The starting design is a 78-residue minibinder that lays one strand and three helices against an archaeal Pcc1-like subunit of the KEOPS complex.

Starting design: QFRFFDDNGNEKILSEEQFFRVVERLREASGFSSAERRRDIAAMYRIAALLIELAGEGLPEEALRRADRILEEKARRF

Target: MPRAIIELPGSEEIYKALNVEAGREIPRTKVNIVSNENLEIIIDADDSHALRAALNSYLRWIELAYDIMEVIENGRIESDSSSTGET

Predicted complex (target, then binder):
């Protein structure tokens, strides 16, 4: 049974968001997410085609999650340093 | 840094920039069915919404619009 493990830096928010998708299960795959020092995404699939499809999905979701977290962090900084309501 | 372990135990370590470059190449090389693409896009919206709920409390409206724009751009690239 093919398996892939993605290890990356993450946050509690990213863990929670991705873990919800892991519970929705992509067909022919099982995903377990562990959050310790790093976020660890373990994908088990019935065959190599299912594994590759799941990897594509999770890699794209991870990219989005990091981009969204960056916007959140930047928006918080801008909010702290600028006058609200002027834009 | 991003790490992959394949079923042979081979480790791949990528910088964040290299990782997202790999993601872009996989998207271009892969043929997704319409159903798979729609499922992935729906999950993107759910992930973004939850991240904003968990970490985005109190953000100004323009930051929320920026996040929404990024989400739409990524969905379009599918």
């Amino acid at each position: 049974m093919p398996r892939a493990i993605i290890e990356l830096p993450g946050s509690e928010e990213i863990y929670k968001a991705l873990n919800v998708e892991a519970g929705r299960e992509i067909p022919r795959t099982k995903v377990n997410i562990v959050s310790n020092e790093n976020l660890e995404i373990i994908i088990d699939a019935d065959d190599s085609h299912a594994l590759r499809a799941a990897l594509n999905s999770y890699l794209r979701w991870i990219e989005l999650a990091y981009d969204i977290m960056e916007v959140i962090e930047n928006g918080r900084i801008e909010s702290d340093s600028s006058s609200t309501g002027e834009t | 840094q991003f790490r992959f372990f394949d079923d042979n135990g081979n480790e791949k370590i990528l910088s964040e920039e290299q990782f997202f470059r790999v993601v872009e190449r996989l998207r271009e090389a892969s043929g997704f069915s319409s159903a798979e693409r729609r499922r992935d896009i729906a999950a993107m919206y759910r992930i973004a919404a939850l991240l904003i709920e968990l970490a985005g409390e109190g953000l100004p409206e323009e930051a929320l619009r920026r996040a929404d724009r990024i989400l739409e751009e990524k969905a379009r690239r599918f």

The binder's strand pairs with the target's at I5 and E7. Its first helix covers target L59, I62 and Y66, its second lies between the target helices bearing A17 and W61, and its third reaches target L64 and V71. All structures and binding effects here are computed predictions, not experimental findings.

Each variant is made from, and compared with, the best design so far, called the reference. Residues belong to the binder unless marked as the target's.

Serine S30 grazes target N56, I70 rests on target V71, and E16 and E24 have no lasting contacts. Do E16→K, E24→R, S30→Y and I70→V leave binding better or worse? Better, the model predicts, and this variant becomes the reference. Y30 spreads over target H49, A53 and N56, K16 forms a salt bridge with target E70, and V70 meets target I68. The ring's wider coverage may help, but no change can be credited alone.

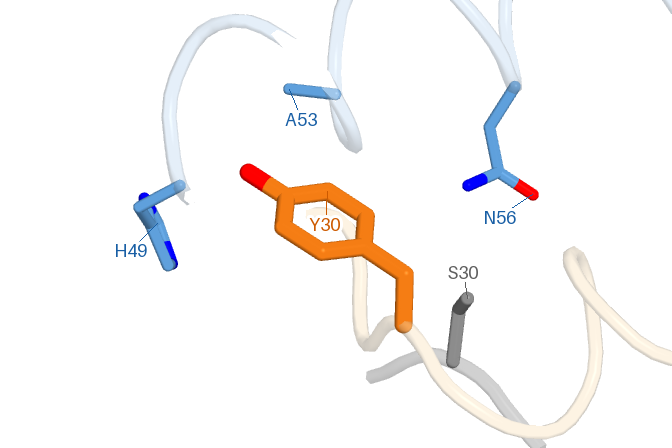
S30→Y beside target H49, A53 and N56, with the old side chain gray, the new one orange and target residues blue. The close-ups each come from a single predicted structure, whose polar contacts are dashed; the discussion ignores those that don't recur across predictions.

F20 lies against target I62, E63 and Y66, and L26 brushes target N56 and L59. L51 nestles among target E13, I14, A17, A65, I68 and M69, while L54 touches target E13 and K16. What do F20→Y, L26→W, L51→E and L54→F do to binding? They greatly weaken predicted binding, and the binder cannot be placed reliably. Burying a charge in the mostly nonpolar pocket around position 51 is a plausible cause.

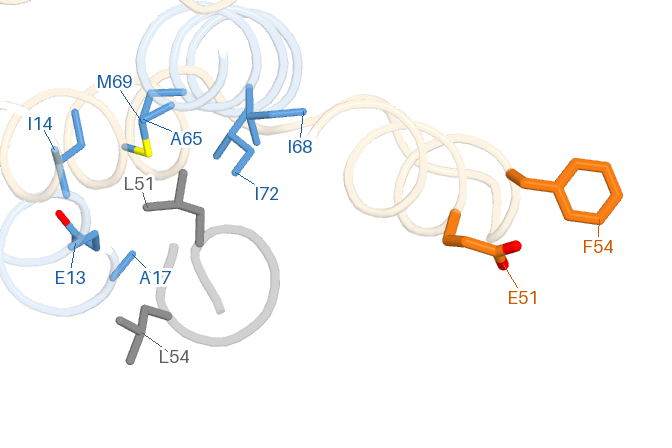
L51→E and L54→F, overlaid on the reference pose, with target E13, I14, A17, A65, I68 and M69.

The loop residue F32 leans on target N56. Is binding preserved with F32→I? Yes, it is essentially preserved in the prediction, and the reference stays. Isoleucine finds no regular partner, and the K16 salt bridge to target E70 disappears, suggesting that neither the ring nor that bridge is essential.

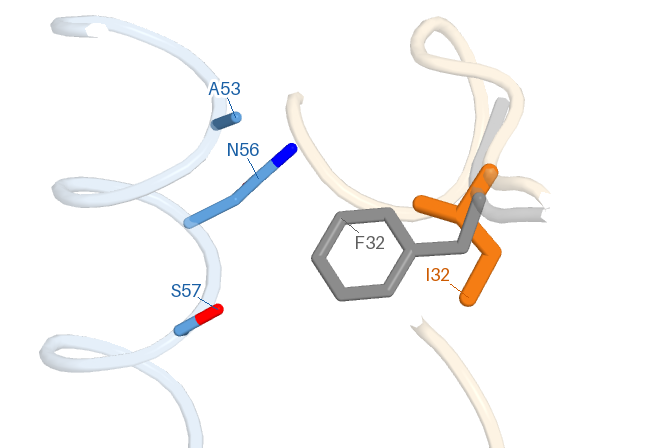
F32→I near target A53, N56 and S57.

F2 touches target L8 and Y66, F20 also meets target Y66, I47 sits among target E21, W61 and L64, and R66 touches target V71. Is the combination of F2→P, F20→L, I47→Y and R66→P affinity-enhancing, affinity-reducing or neutral? It is predicted to be strongly affinity-reducing, with no trustworthy arrangement of the complex. Proline lacks a backbone amide hydrogen and could disrupt both the strand and the third helix, while tyrosine may crowd position 47.

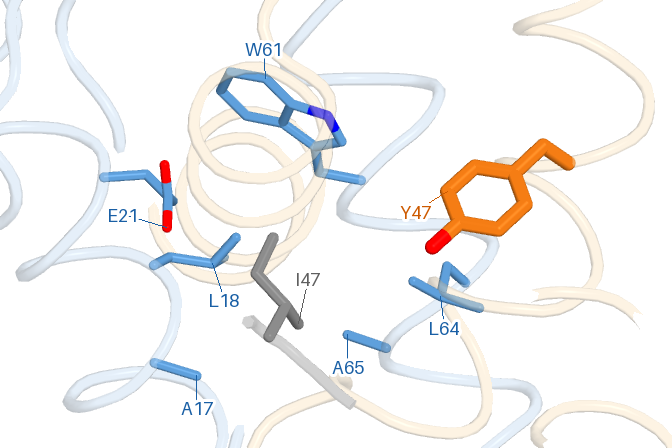
I47→Y, overlaid on the reference pose, with target A17, L18, E21, W61, L64 and A65.

V23 contacts target L59 and L71 contacts target L64, while F20 covers target I62 and L51 fills its pocket. Should the combination of F20→L, V23→T, L51→R and L71→F be avoided? Yes, predicted binding drops sharply, and the binder's placement is uncertain. Either charge at position 51 has now accompanied a large loss, which suggests a need for a nonpolar side chain, though neither is tested alone.

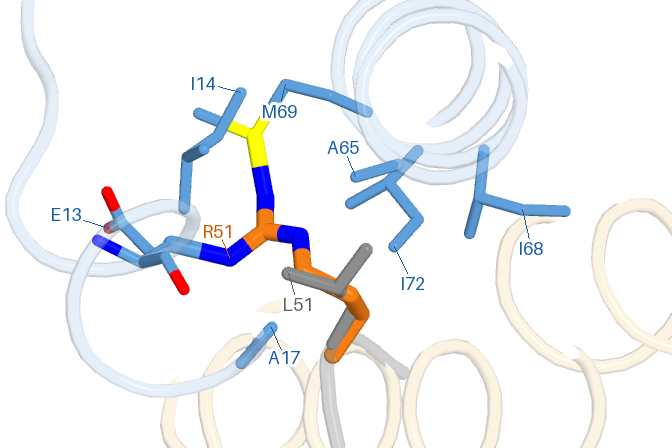
L51→R among target E13, I14, A17, A65, I68 and M69.

On the first helix, R27 makes a backbone hydrogen bond with target N56, lies against the like-charged target R60 and forms a salt bridge with target E63. Is binding preserved, improved or reduced after R27→K? It is preserved in the model, and the reference keeps arginine. Lysine reproduces these contacts, so either long, positive side chain seems to serve.

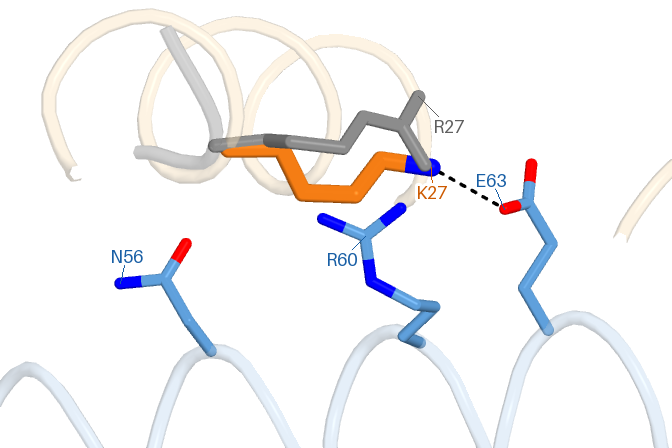
R27→K with target N56, R60 and E63.

R3 pairs with target E7 through both backbone and charge. M44 touches target R60 and L64, L50 touches target A17, and P60 skims target G75 and S79. Do R3→N, M44→W, L50→Y and P60→H leave binding better or worse? Far worse, by prediction, with no dependable structure to inspect. Asparagine gives up the charge pairing, and the larger rings may not fit along the second helix.

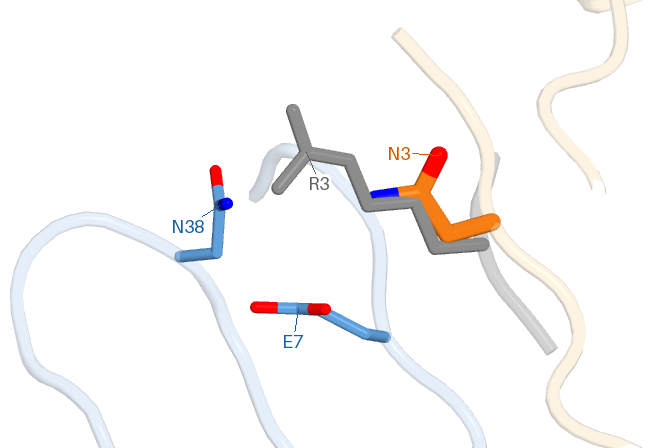
R3→N near target E7 and N38.

On the second helix, D40 touches and hydrogen-bonds with target S57 and W61. What does D40→T do to binding? Nothing notable: computed binding holds steady, and the reference is unchanged. Threonine keeps the same contacts, so a small polar side chain appears sufficient without a negative charge.

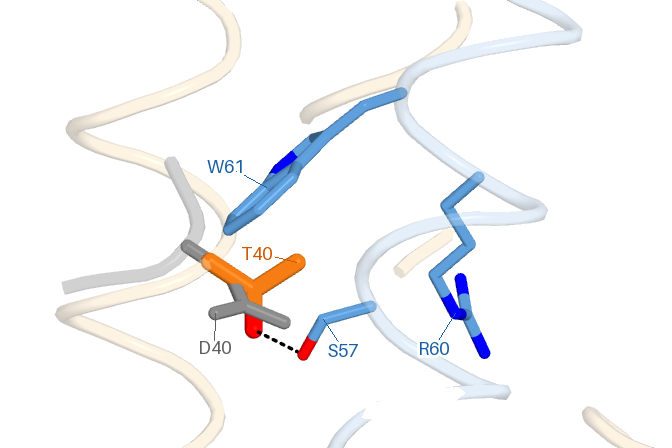
D40→T with target S57, R60 and W61.

On the third helix, A67 lightly contacts target I68 and V71. Is binding preserved with A67→D? No, predicted binding is greatly reduced, and no reliable pose emerges. Here a single change is responsible, probably because aspartate must shed water beside nonpolar side chains, close to the negative target D67. A position with little contact can still be very restrictive.

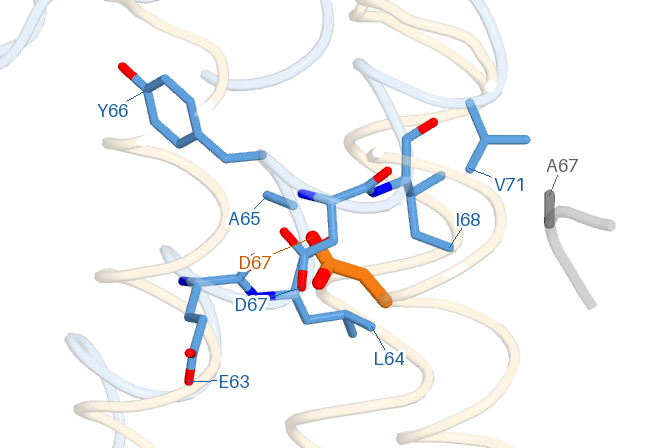
A67→D, overlaid on the reference pose, with target L64, D67, I68 and V71.

F20 covers target I62, E63 and Y66, F32 meets target N56, L50 meets target A17, and A63 grazes target V71 and G75. Do F20→L, F32→L, L50→F and A63→N enhance affinity, reduce it or leave it alone? They greatly reduce modelled affinity. F50 adds target K16 and N63 settles against target G75, but L20 keeps only target E63, and I47 loses target L64. Thinner nonpolar packing may outweigh the gains.

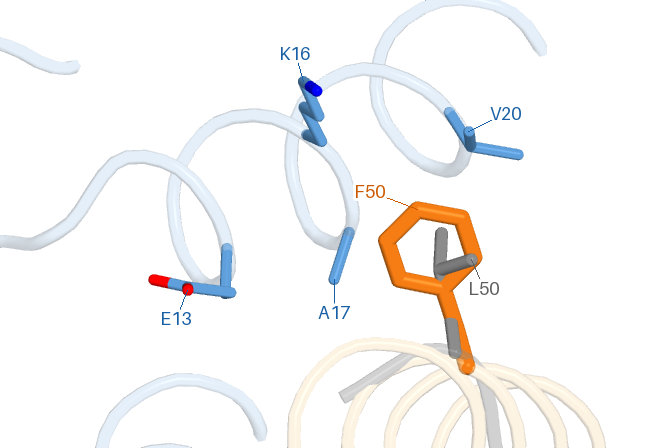
L50→F beside target E13, K16, A17 and V20.

D7 just reaches target R3, V23 touches target L59, D40 bonds with target S57 and W61, and F78 rests on target R60. Should the combination of D7→E, V23→A, D40→T and F78→V be avoided? No, it boosts predicted binding and becomes the reference. E7 contacts target P2 and pairs its backbone with target R3, while the other changed positions keep their partners. Longer strand pairing may contribute, though only D40→T has been tried alone, and it is neutral.

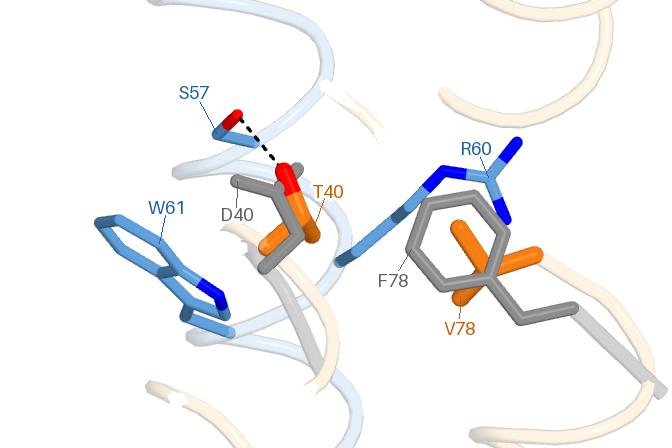
D40→T and F78→V with target S57, R60 and W61.

In this reference's loops, E7 meets target P2 and R3, Y30 meets target R52, F32 covers target N56 and S57, and L59 spans target I72, G75 and R76. Is binding preserved, improved or reduced after E7→V, Y30→L, F32→Y and L59→P? It is reduced in the prediction. V7 and L30 retain their contacts, but Y32 keeps only target N56 and P59 only target I72. A55 also loses target E13 and M69, so proline may disturb the end of the second helix.

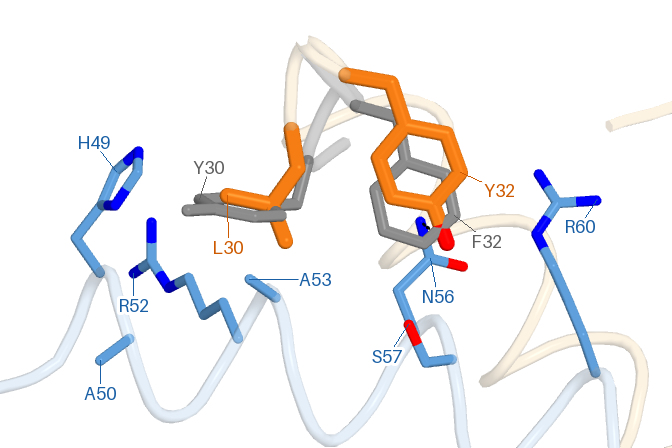
F32→Y and Y30→L with target H49, R52, A53, N56 and S57.

D6 brushes target R3, and R39 brushes target I26 and W61. R46 forms a salt bridge with target E21 and lies against target R24, while E57 makes a backbone hydrogen bond with target R76. Do D6→E, R39→W, R46→A and E57→K leave binding better or worse? Worse, the model predicts. W39 gains packing against target I26, S57 and W61, and K57 keeps the backbone bond. However, A46 loses both its salt bridge and its packing, which may cost more.

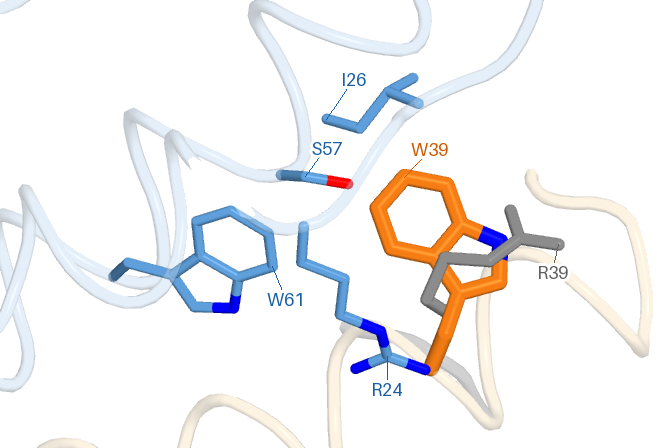
R39→W near target R24, I26, S57 and W61.

Q1 skims target E7, L8 and P9, and F5 pairs with target I5. F19 sits among target I6, L59 and I62, and A55 against target E13, M69 and I72. What do Q1→H, F5→Y, F19→G and A55→L do to binding? They weaken computed binding severely. Y5 adds a hydrogen bond to target E7 and L55 keeps its partners, but G19 hardly reaches the target. Glycine probably leaves a cavity and loosens the first helix.

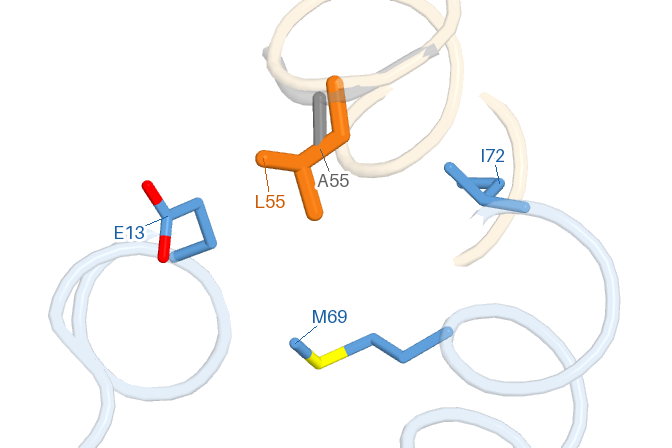
A55→L with target E13, M69 and I72.

D6 grazes target R3, F20 lies on target I62 and E63, L54 on target E13 and K16, and P60 on target S79. Is binding preserved with D6→E, F20→E, L54→F and P60→V? No, it is predicted to fall. F54 adds target A17, but E20 and V60 make no lasting contact, and R3 loses its backbone bond with target E7. Glutamate at position 20 likely sacrifices packing and may be repelled by target E63.

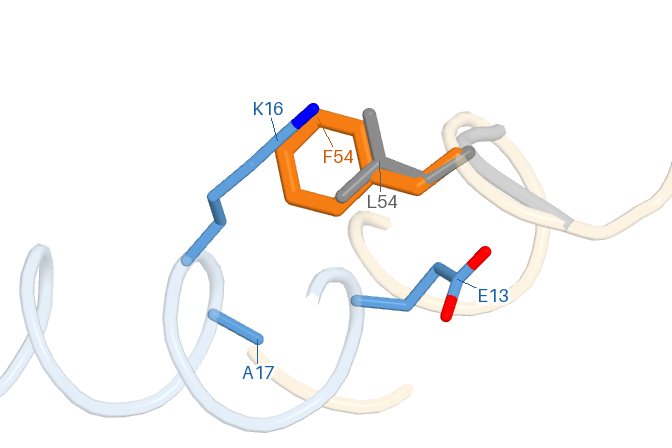
L54→F beside target E13, K16 and A17.

F4 rests on target A4, I6 and L55, and A23 on target L59. R46 pairs with target E21, and E57 bonds with target R76. Is the combination of F4→Y, A23→I, R46→E and E57→L affinity-enhancing, affinity-reducing or neutral? It is affinity-reducing in the model. I23 and L57 keep their contacts, but Y4 only grazes the target, perhaps because its hydroxyl suits that nonpolar patch poorly. E46 gains a salt bridge with target R24 while facing the like-charged target E21, possibly a poor trade.

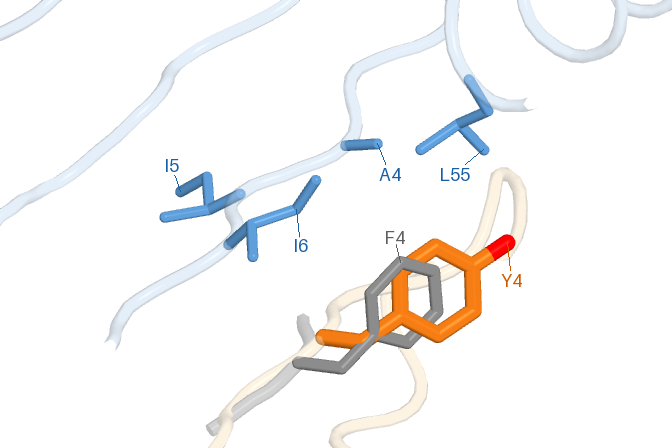
F4→Y with target A4, I5, I6 and L55.

In the strand, F5 lies against target I5 and shares backbone hydrogen bonding with it. Should F5→V be avoided? No, this change alone improves predicted binding, and the variant becomes the reference. Valine keeps both interactions, while R3 gains a salt bridge with target E40 and loses some packing on target E7. Valine's branched side chain favors strand geometry, which may steady the pairing.

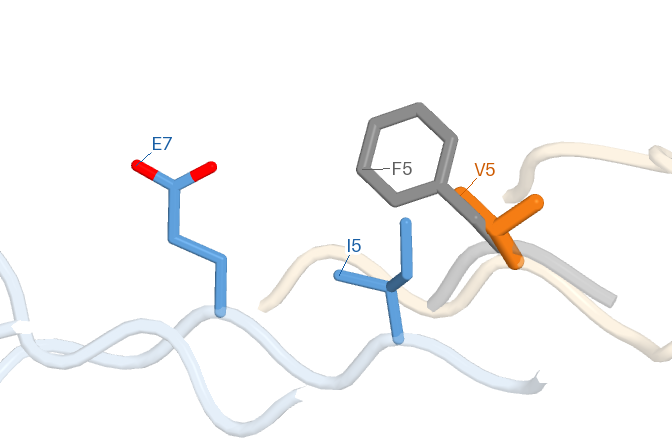
F5→V beside target I5 and E7.

A55 touches target E13, M69 and I72 and makes a backbone hydrogen bond with target R76. Is binding preserved, improved or reduced after A55→L alone? It is preserved, by prediction, and the reference keeps alanine. Leucine holds the same partners, though L51 loses target M69. This tolerance suggests that the earlier loss involving A55→L comes from its companions, most plausibly F19→G.

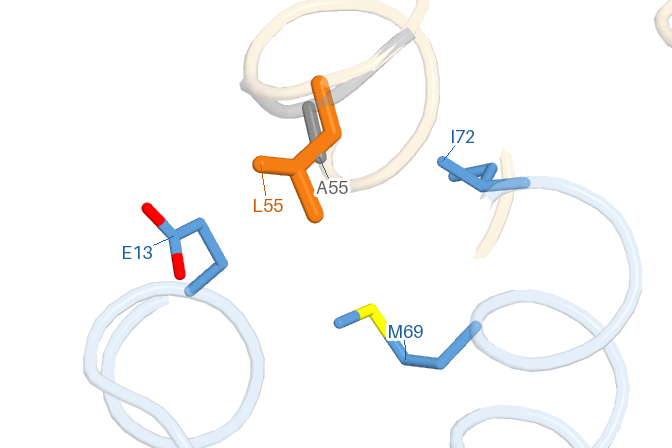
A55→L against target E13, M69 and I72.

The best design overall is the F5→V variant, which also carries D7→E, E16→K, V23→A, E24→R, S30→Y, D40→T, I70→V and F78→V. It is predicted to bind far better than the start, with a confidently modelled interface. In that model, E7 meets target S48 and L51 and forms a salt bridge with target R52.

Final design: QFRFVDENGNEKILSKEQFFRVARRLREAYGFSSAERRRTIAAMYRIAALLIELAGEGLPEEALRRADRVLEEKARRV

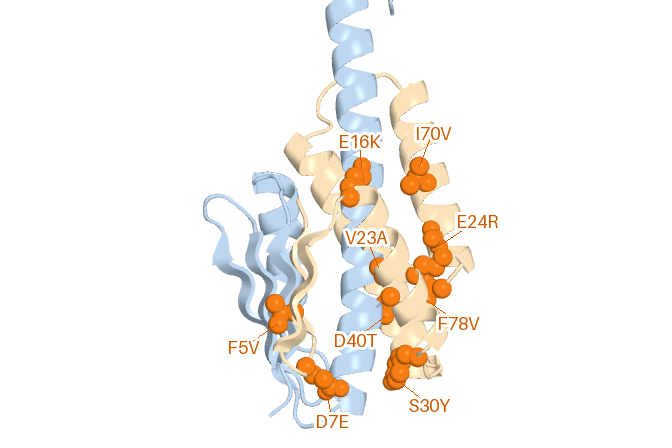
The whole final complex, with the target pale blue, the binder pale orange and side chains that differ from the start as orange spheres.

For this target, the predictions favor a paired strand beside a broad nonpolar helical face. R3 and V5 pair with target E7 and I5, and valine at position 5 is the only improvement shown in isolation. Phenylalanines at 4, 19 and 20 cover the patch around target I6, L55, L59 and I62. Aliphatic I47 and L51 fit between the target's helices, and L59 covers target I72.

Around that core, the models favor a long positive side chain at 27 for target E63, a small hydrogen-bonding one at 40 for target S57, and arginine at 46 for target E21. Glutamate at 7 and tyrosine at 30 belong to improved combinations, while position 32 tolerates isoleucine and position 55 leucine. The clearest thing to avoid is aspartate in place of the small, nonpolar A67. With less certainty, because these changes come in groups, the predictions also disfavor charge at 51 or 20, glycine at 19, bulky rings at 44, 47 and 50, and new prolines at 2, 59 and 66.